The target was a bacterial transcriptional regulator of the BadM/Rrf2 family. Its modelled binding site spanned helices and neighbouring loops, a surface rich in acidic side chains with a few basic ones among them.

Target sequence: MQLTRFTDYALRVLTYLAYRGDELATIGEISASYDISHSHLMKIVQHLGRLGYVTTLRGKGGGLKLARAPQDINLGDVVRHTEETLDVMECLADDYVEDCQLFKVCKLKMVLQEAQQAFLACLDERTLQDLLTTRSPFSSIEFHPRPTASPRA

Starting binder, a nanobody: QVQLVESGGGLVQAGDSLTLSCAASGRTSSIYRMGWFRQHPGKEREFVASIYTTASTTYYADSVKGRFTISRDDVKNMVYLQMNSLKPEDTAVYYCAANSKGGLPFTPEDYDYWGQGTQVTVSS

Co-folded model of the target and the binder:
């Protein structure tokens, strides 16, 4: 099982914005913090806006921020919302047509189904707020240092 | 391929209690979150409560916190809404909803499956 690049970047964007709190962030500063191309981030942010996770403000002094409080953004919700499938095997897919002669006794399917459910259940217990530490990992970035930036707690 | 059937609605007096039930049937294995929404006459559906079938996480609308409790019975595939201290403003059609595709618990558009609704009327 592997999350798509889109989901990985979406979670990184959401986590960054959670650390920024009520302050607007720019695509440029997020690009610098994660070393993700500007064009990829624009696509991610546009999609997150459509899904209701991010608010964007245009113009000078504009940017983006979370549309919801971090404690209202569940990780299991996000991963399911951004992934087309998380099935570890073809026979676990909702649209699977049963053709396995051993389906009734397939213990491998049962075990992998439990593993998939455990993965998602772990995420369902956690929100974006739960990822935040007291010290932000996003200190000043050398790529495009802000002229007024200062050390942050 | 998931069907939701609500029950337990009716006419009650202010201060009374009701329990709504939602029975889920069909291919329910992908359902990870269920919720209750309500629709007042002439208004859009509004969020009431949600519960994760995979976790202890629940959410409530501010207008119902402390009065309503959402719970589940995984063996019966049932979700309940215990409504206490009912007020005339709780009068609405109550809808059960289920979700397999993620999204926000508060947003009706993020729920895949809906019941037919059950009327709750609270007289003053």
């Amino acid at each position: 099982m592997q999350l798509t690049r889109f989901t990985d970047y979406a979670l990184r964007v959401l986590t960054y914005l959670a650390y920024r709190g009520d302050e607007l962030a720019t695509i440029g500063e997020i690009s610098a913090s994660y070393d993700i191309s500007h064009s990829h981030l624009m696509k991610i942010v546009q999609h997150l806006g459509r899904l209701g996770y991010v608010t964007t403000l245009r113009g000078k002094g504009g940017g983006l921020k979370l549309a919801r409080a971090p404690q209202d953004i569940n990780l299991g919700d996000v991963v399911r919302h951004t992934e087309e499938t998380l099935d570890v095997m073809e026979c676990l897919a909702d649209d699977y047509v049963e053709d396995c002669q051993l389906f009734k006794v397939c213990k491998l399917k049962m075990v992998l189904q439990e593993a998939q459910q455990a993965f998602l259940a772990c995420l369902d217990e956690r929100t974006l707020q739960d990822l935040l530490t007291t010290r932000s990992p996003f200190s000043s970035i050398e790529f495009h240092p802000r002229p007024t930036a200062s050390p942050r707690a | 391929q998931v069907q939701l059937v609500e029950s337990g609605g009716g006419l009650v007096q202010a201060g009374d209690s009701l329990t709504l039930s939602c029975a889920a049937s069909g291919r329910t294995s992908s359902i990870y979150r269920m919720g209750w929404f309500r629709q007042h006459p002439g208004k859009e559906r509004e969020f009431v409560a949600s519960i994760y079938t995979t976790a202890s996480t629940t959410y409530y609308a501010d207008s119902v916190k402390g009065r309503f409790t959402i719970s589940r019975d995984d063996v019966k595939n049932m979700v309940y809404l215990q409504m206490n201290s009912l007020k005339p403003e709780d009068t609405a059609v109550y809808y059960c909803a289920a979700n397999s595709k993620g999204g926000l618990p508060f947003t009706p558009e993020d729920y895949d499956y809906w019941g037919q609704g059950t009327q709750v009327t609270v007289s003053s």

All structures and binding changes here were computed, and none was measured in the lab. Residues are numbered sequentially along each chain, without an antibody scheme.

Of the binder's three recognition loops, CDR1 and CDR2 converged on target Asp77, CDR2 also lay along target Asp124 and Glu125, and CDR3 reached toward target Arg68. Each mutant was made from the best design so far, called the parent sequence.

The first mutant had asparagine in place of Ser29, a CDR1 residue with no lasting target contact. Judged against the parent sequence, it conferred no change in predicted binding and was not kept. The asparagine only grazed target Gln117, probably too lightly to matter.

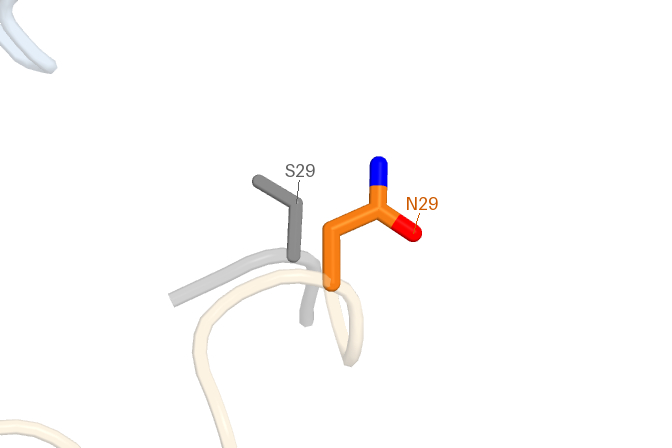
Asparagine in place of binder Ser29, with the old side chain gray and the new one orange; target residues, blue in close-ups, are too distant to appear. These views use one predicted model apiece and draw its polar contacts as dashes; only those that persist from model to model count as bonds in the text.

The next mutant combined asparagine in place of Arg27, threonine in place of Ser30 and glutamine in place of Tyr52. In CDR1, Arg27 had rested on target Asp94 and hydrogen-bonded to its backbone, while Ser30 had brushed the same residue. In CDR2, Tyr52 had lain against target Asn74, Asp77 and Asp124, hydrogen-bonding to Asp77. The predicted outcome was a large loss, and the binder could not be placed reliably. Removal of the well-seated aromatic ring was a plausible cause, though not an isolated one.

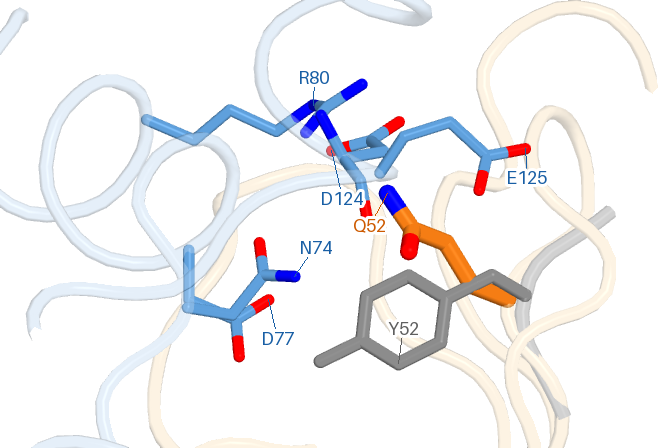
Glutamine in place of binder Tyr52, overlaid on the parent's pose near target Asn74, Asp77 and Asp124.

Serine in place of Tyr59 altered a CDR2 residue that had leaned on target Asp72 and hydrogen-bonded to the backbone of target Gln71. Carrying this mutation, the binder was expected to attach less firmly, so the parent sequence stood. Serine made no stable contact, and binder Ser56 lost its hydrogen bonding to target Glu125. The long tyrosine may have both reached the target and steadied the loop.

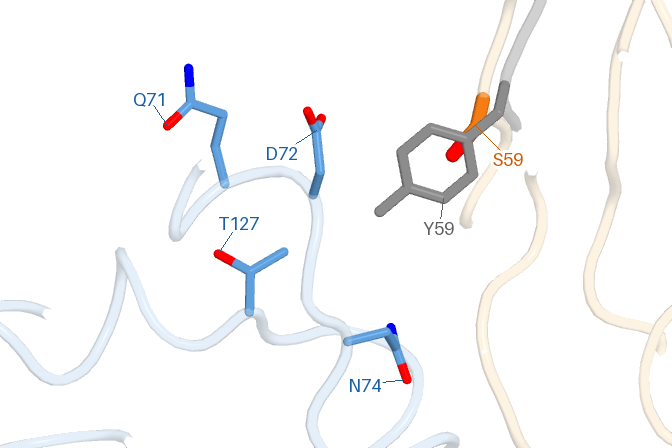
Serine in place of binder Tyr59, with target Gln71, Asp72 and Asn74.

Arginine in place of Ser30 came with proline in place of Tyr52, changing the light touch on target Asp94 and the ring seated by target Asp77. Applied to the parent sequence, the pair strongly disfavored modelled binding and left no trustworthy arrangement of the complex. Proline supplies neither an aromatic ring nor a hydroxyl. Suspicion again fell on the loss of Tyr52, although binder position 30 had changed both times.

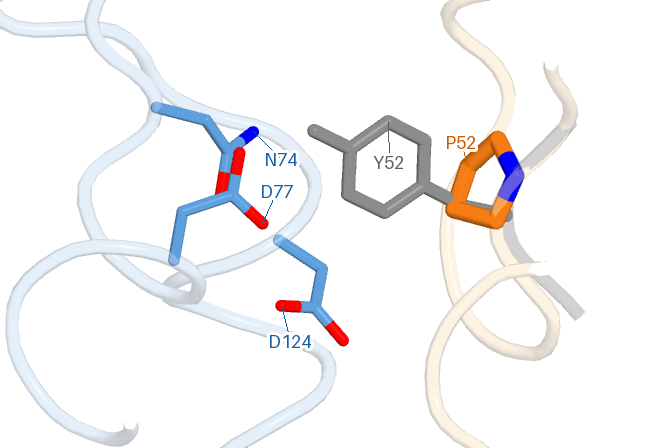
Proline in place of binder Tyr52, overlaid on the parent's pose near target Asn74, Asp77 and Asp124.

Glutamine in place of Thr57 changed a CDR2 residue that had hydrogen-bonded to the backbone of target Asp124. Judged against the parent sequence, it conferred improved predicted binding and was carried forward. The old bond disappeared, and glutamine only skimmed target Asn74, Asp124, Glu125 and Thr127. These contacts did not explain the gain.

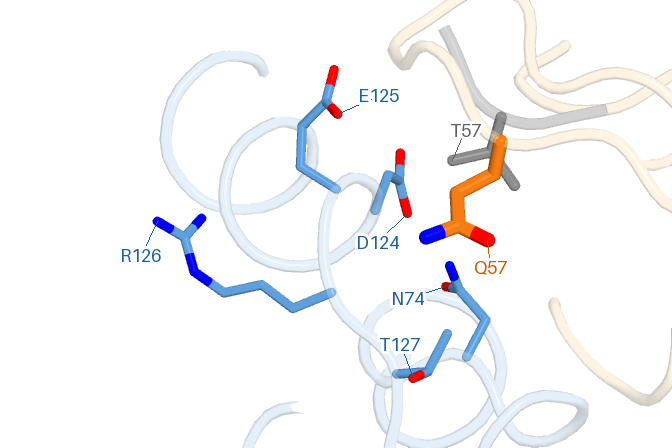
Glutamine in place of binder Thr57, with target Asn74, Asp124, Glu125 and Thr127.

Another mutant had serine in place of Ala55, proline in place of Gln57 and glycine in place of Asp110. Ala55 had nestled against target Asp124 and Glu125, Gln57 had made the light contacts just described, and Asp110 in CDR3 had grazed target His81. The computed outcome was a large loss, with no dependable placement of the binder. Proline restricts the backbone and may have distorted CDR2, but the other mutations could have contributed.

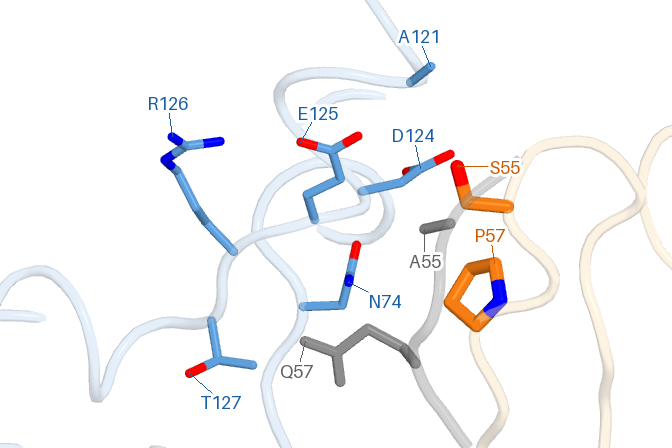
Serine in place of binder Ala55 and proline in place of Gln57, with target Asn74, Asp124 and Glu125.

In CDR3, valine in place of Thr107 was paired with asparagine in place of Asp110. The old residues had lightly touched target Arg68 and His81, respectively. Carrying both mutations, the binder was predicted to attach more firmly, and it became the parent sequence. Valine had no persistent contact, asparagine still brushed His81, and binder Gln57 gained a hydrogen bond to target Asn74. Shedding a negative charge near an acidic surface may have helped, but neither mutation was tested alone.

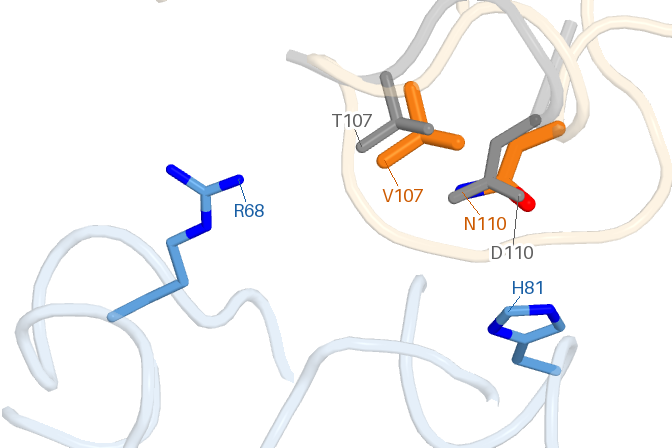
Valine in place of binder Thr107 and asparagine in place of Asp110, with target Arg68 and His81.

Phenylalanine in place of Tyr32 came next. This CDR1 tyrosine had hydrogen-bonded to target Asp77 and lain against target Asp77, Arg80 and Asp124. Applied to the parent sequence, the mutation strongly disfavored predicted binding. Phenylalanine retained only the Arg80 contact, and binder Gln57 lost its bond to target Asn74. The two side chains differ only by a hydroxyl, so that group probably anchored the ring by donating a hydrogen bond to the Asp77 carboxylate.

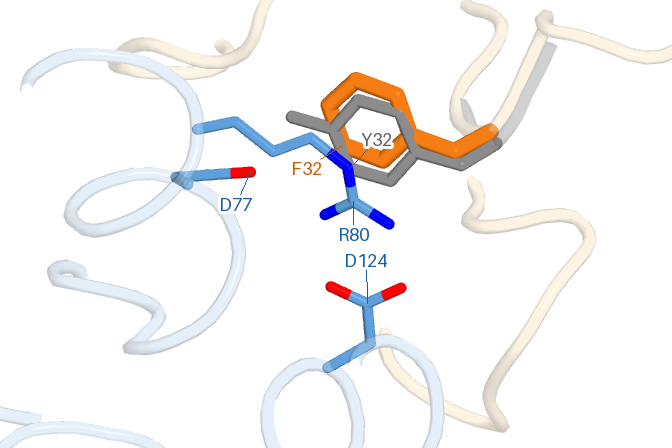
Phenylalanine in place of binder Tyr32, with target Asp77, Arg80 and Asp124.

Asparagine in place of Ser30 was combined with tyrosine in place of Pro105. Ser30 by then had no regular target contact, and Pro105 in CDR3 had just reached target Asp77. Judged against the parent sequence, the pair conferred essentially no change in computed binding and was set aside. The tyrosine rested on target Asp72 and hydrogen-bonded to it. Binder Gln57 shifted its hydrogen bond from target Asn74 to the Glu125 backbone, binder Tyr59 switched from target Gln71 to Asn74, and binder Tyr32 stopped packing against target Asp77. Gains and losses may have cancelled.

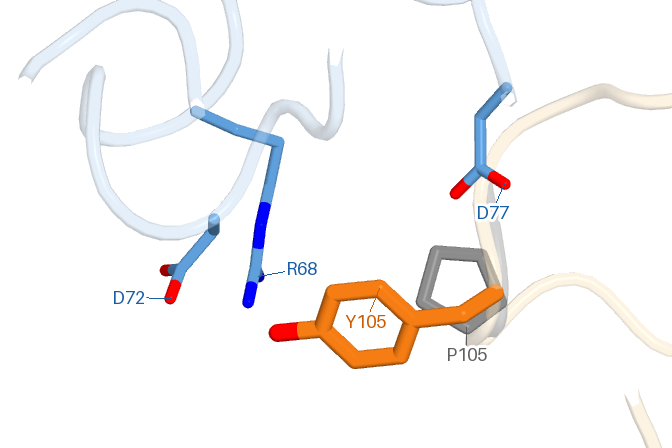
Tyrosine in place of binder Pro105, with target Arg68, Asp72 and Asp77.

The following mutant had proline in place of Arg33 and tyrosine in place of Ser56. Arg33 in CDR1 had formed a salt bridge with target Asp77, and Ser56 in CDR2 had hydrogen-bonded to target Glu125 through backbone and side chain. With the parent sequence as the comparison, the predicted outcome was a large loss, and the binder's position became uncertain. Proline cannot pair with a carboxylate, and tyrosine may have been too bulky for the serine's place; either could have been responsible.

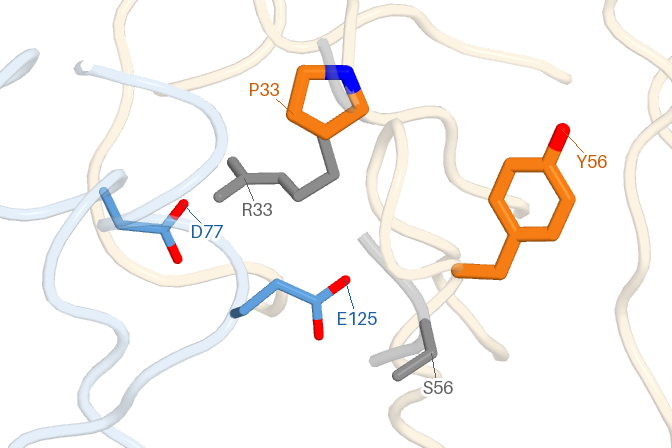
Proline in place of binder Arg33 and tyrosine in place of Ser56, overlaid on the parent's pose near target Asp77 and Glu125.

Glycine in place of Ser56 and arginine in place of Gln57 changed neighbours that had hydrogen-bonded to target Glu125 and Asn74, respectively. Carrying these, the binder was expected to attach less firmly. Arginine lay against target Thr127 and formed a salt bridge with target Asp130, but glycine held no contact, and binder Phe106 lost its packing against target Asp72. The new charge pair apparently did not repay what was given up.

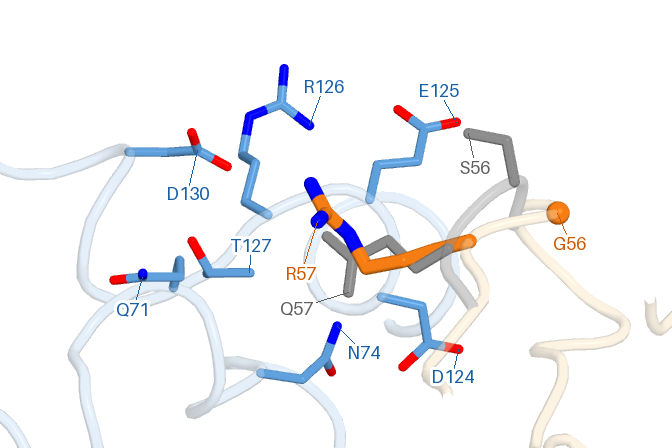
Glycine in place of binder Ser56 and arginine in place of Gln57, with target Asn74, Glu125, Thr127 and Asp130.

Asparagine in place of Tyr32, serine in place of Arg33 and tryptophan in place of Phe106 were tried together. Tyr32 and Arg33 had both engaged target Asp77, while Phe106 in CDR3 had rested on target Arg68 and Asp72. Applied to the parent sequence, the set strongly disfavored modelled binding, and no credible complex emerged. The shorter side chains at positions 32 and 33 probably could not reach Asp77, though the tryptophan's share remained unknown.

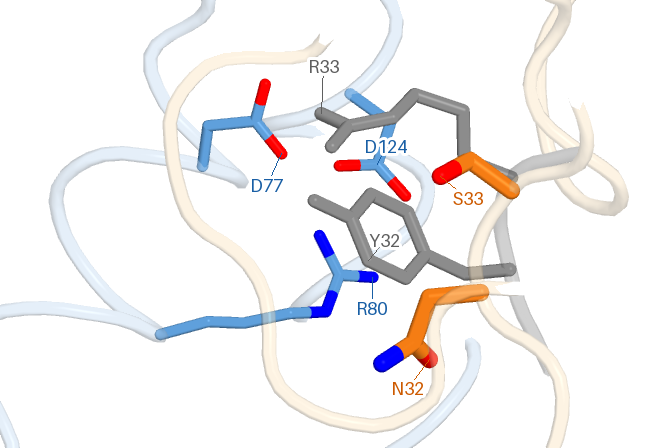
Asparagine in place of binder Tyr32 and serine in place of Arg33, with target Asp77, Arg80 and Asp124.

Another mutant carried alanine in place of Asn99, tyrosine in place of Pro105 and aspartate in place of Phe106, all in CDR3. Asn99 had made no sustained contact, Pro105 had grazed target Asp77, and Phe106 had lain on target Arg68 and Asp72. Judged against the parent sequence, these mutations conferred improved predicted binding, and all were kept. Alanine stayed out of contact, tyrosine engaged Asp72 with the same surrounding shifts as before, and aspartate formed a salt bridge with Arg68. Because the earlier Tyr105 mutant had been neutral, this charge pair was a likely contributor, although an indirect effect of Ala99 could not be excluded.

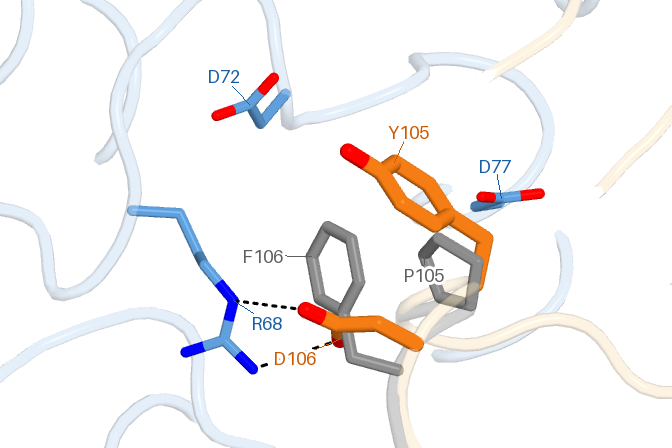
Tyrosine in place of binder Pro105 and aspartate in place of Phe106, with target Arg68, Asp72 and Asp77.

Glutamine in place of Ser29 was joined by threonine in place of both Arg33 and Tyr52. Ser29 had brushed target Gln117, and the other two had bonded to target Asp77. The computed outcome was a large loss, without a reliable binding position. Threonine offers neither arginine's charge nor tyrosine's reach, so a disrupted hold on Asp77 was the likeliest reason.

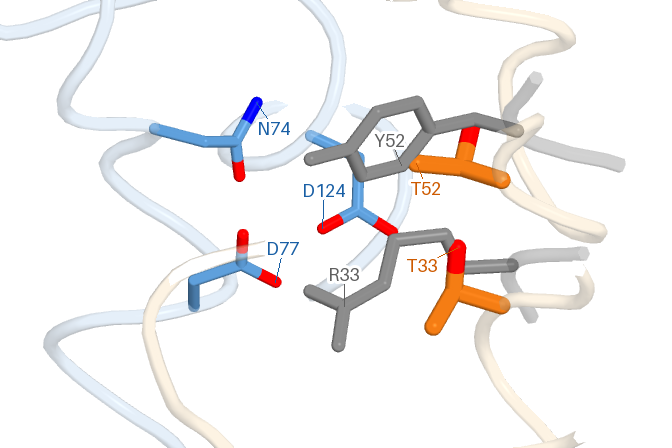
Threonine in place of binder Arg33 and Tyr52, overlaid on the parent's pose near target Asn74, Asp77 and Asp124.

Serine in place of Gly103 changed a CDR3 residue whose backbone had hydrogen-bonded to that of target Asp77. Carrying this mutation, the binder was predicted to attach far less firmly and could not be positioned with confidence. The close approach may have left no room for a side chain, or required a backbone shape that glycine adopts most easily.

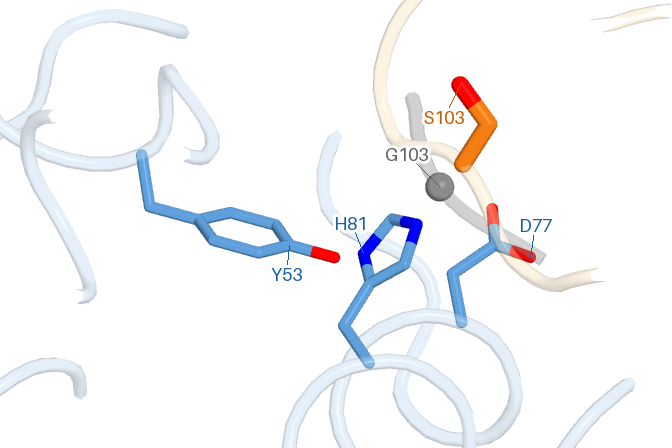
Serine in place of binder Gly103, with target Tyr53, Asp77 and His81.

The best design therefore carried Gln57, Ala99, Tyr105, Asp106, Val107 and Asn110. Its predicted binding was far better than that of the starting nanobody, and its interface was modelled with confidence.

Final sequence: QVQLVESGGGLVQAGDSLTLSCAASGRTSSIYRMGWFRQHPGKEREFVASIYTTASQTYYADSVKGRFTISRDDVKNMVYLQMNSLKPEDTAVYYCAAASKGGLYDVPENYDYWGQGTQVTVSS

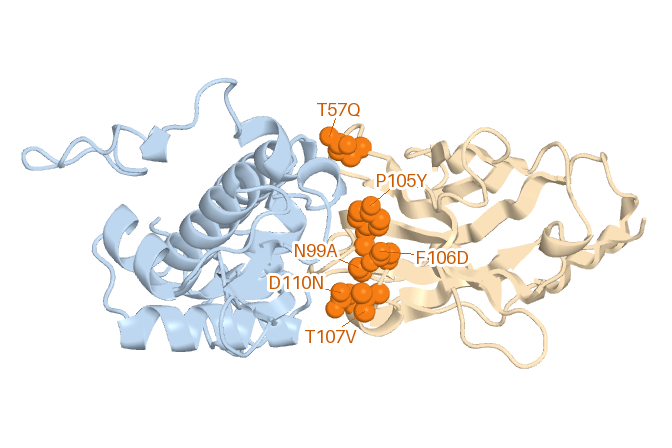
The final complex, with the target pale blue, the binder pale orange and side chains that differ from the start as orange spheres.

Overall, the predictions favored a binder that surrounded target Asp77 with tyrosines at positions 32 and 52, arginine at 33 and glycine at 103. Single mutations supported Tyr32 and Gly103, whereas the evidence for Arg33 and Tyr52 came only from combinations. In CDR2, they favored serine at 56 and glutamine at 57 beside target Glu125, and tyrosine at 59 within reach of target Asn74. Binder Thr54, bonded to target Asp124, and Leu104, set against target Gly52, Tyr53 and Arg68, also carried the interface but were never varied. The preferred CDR3 offered aspartate at 106 to target Arg68 and tyrosine at 105 to target Asp72, with uncharged residues at 107 and 110, though these arrived in groups. The predictions argued against removing the hydroxyl at 32, adding a side chain at 103 or shortening the one at 59, and, less directly, against prolines at 33, 52 or 57.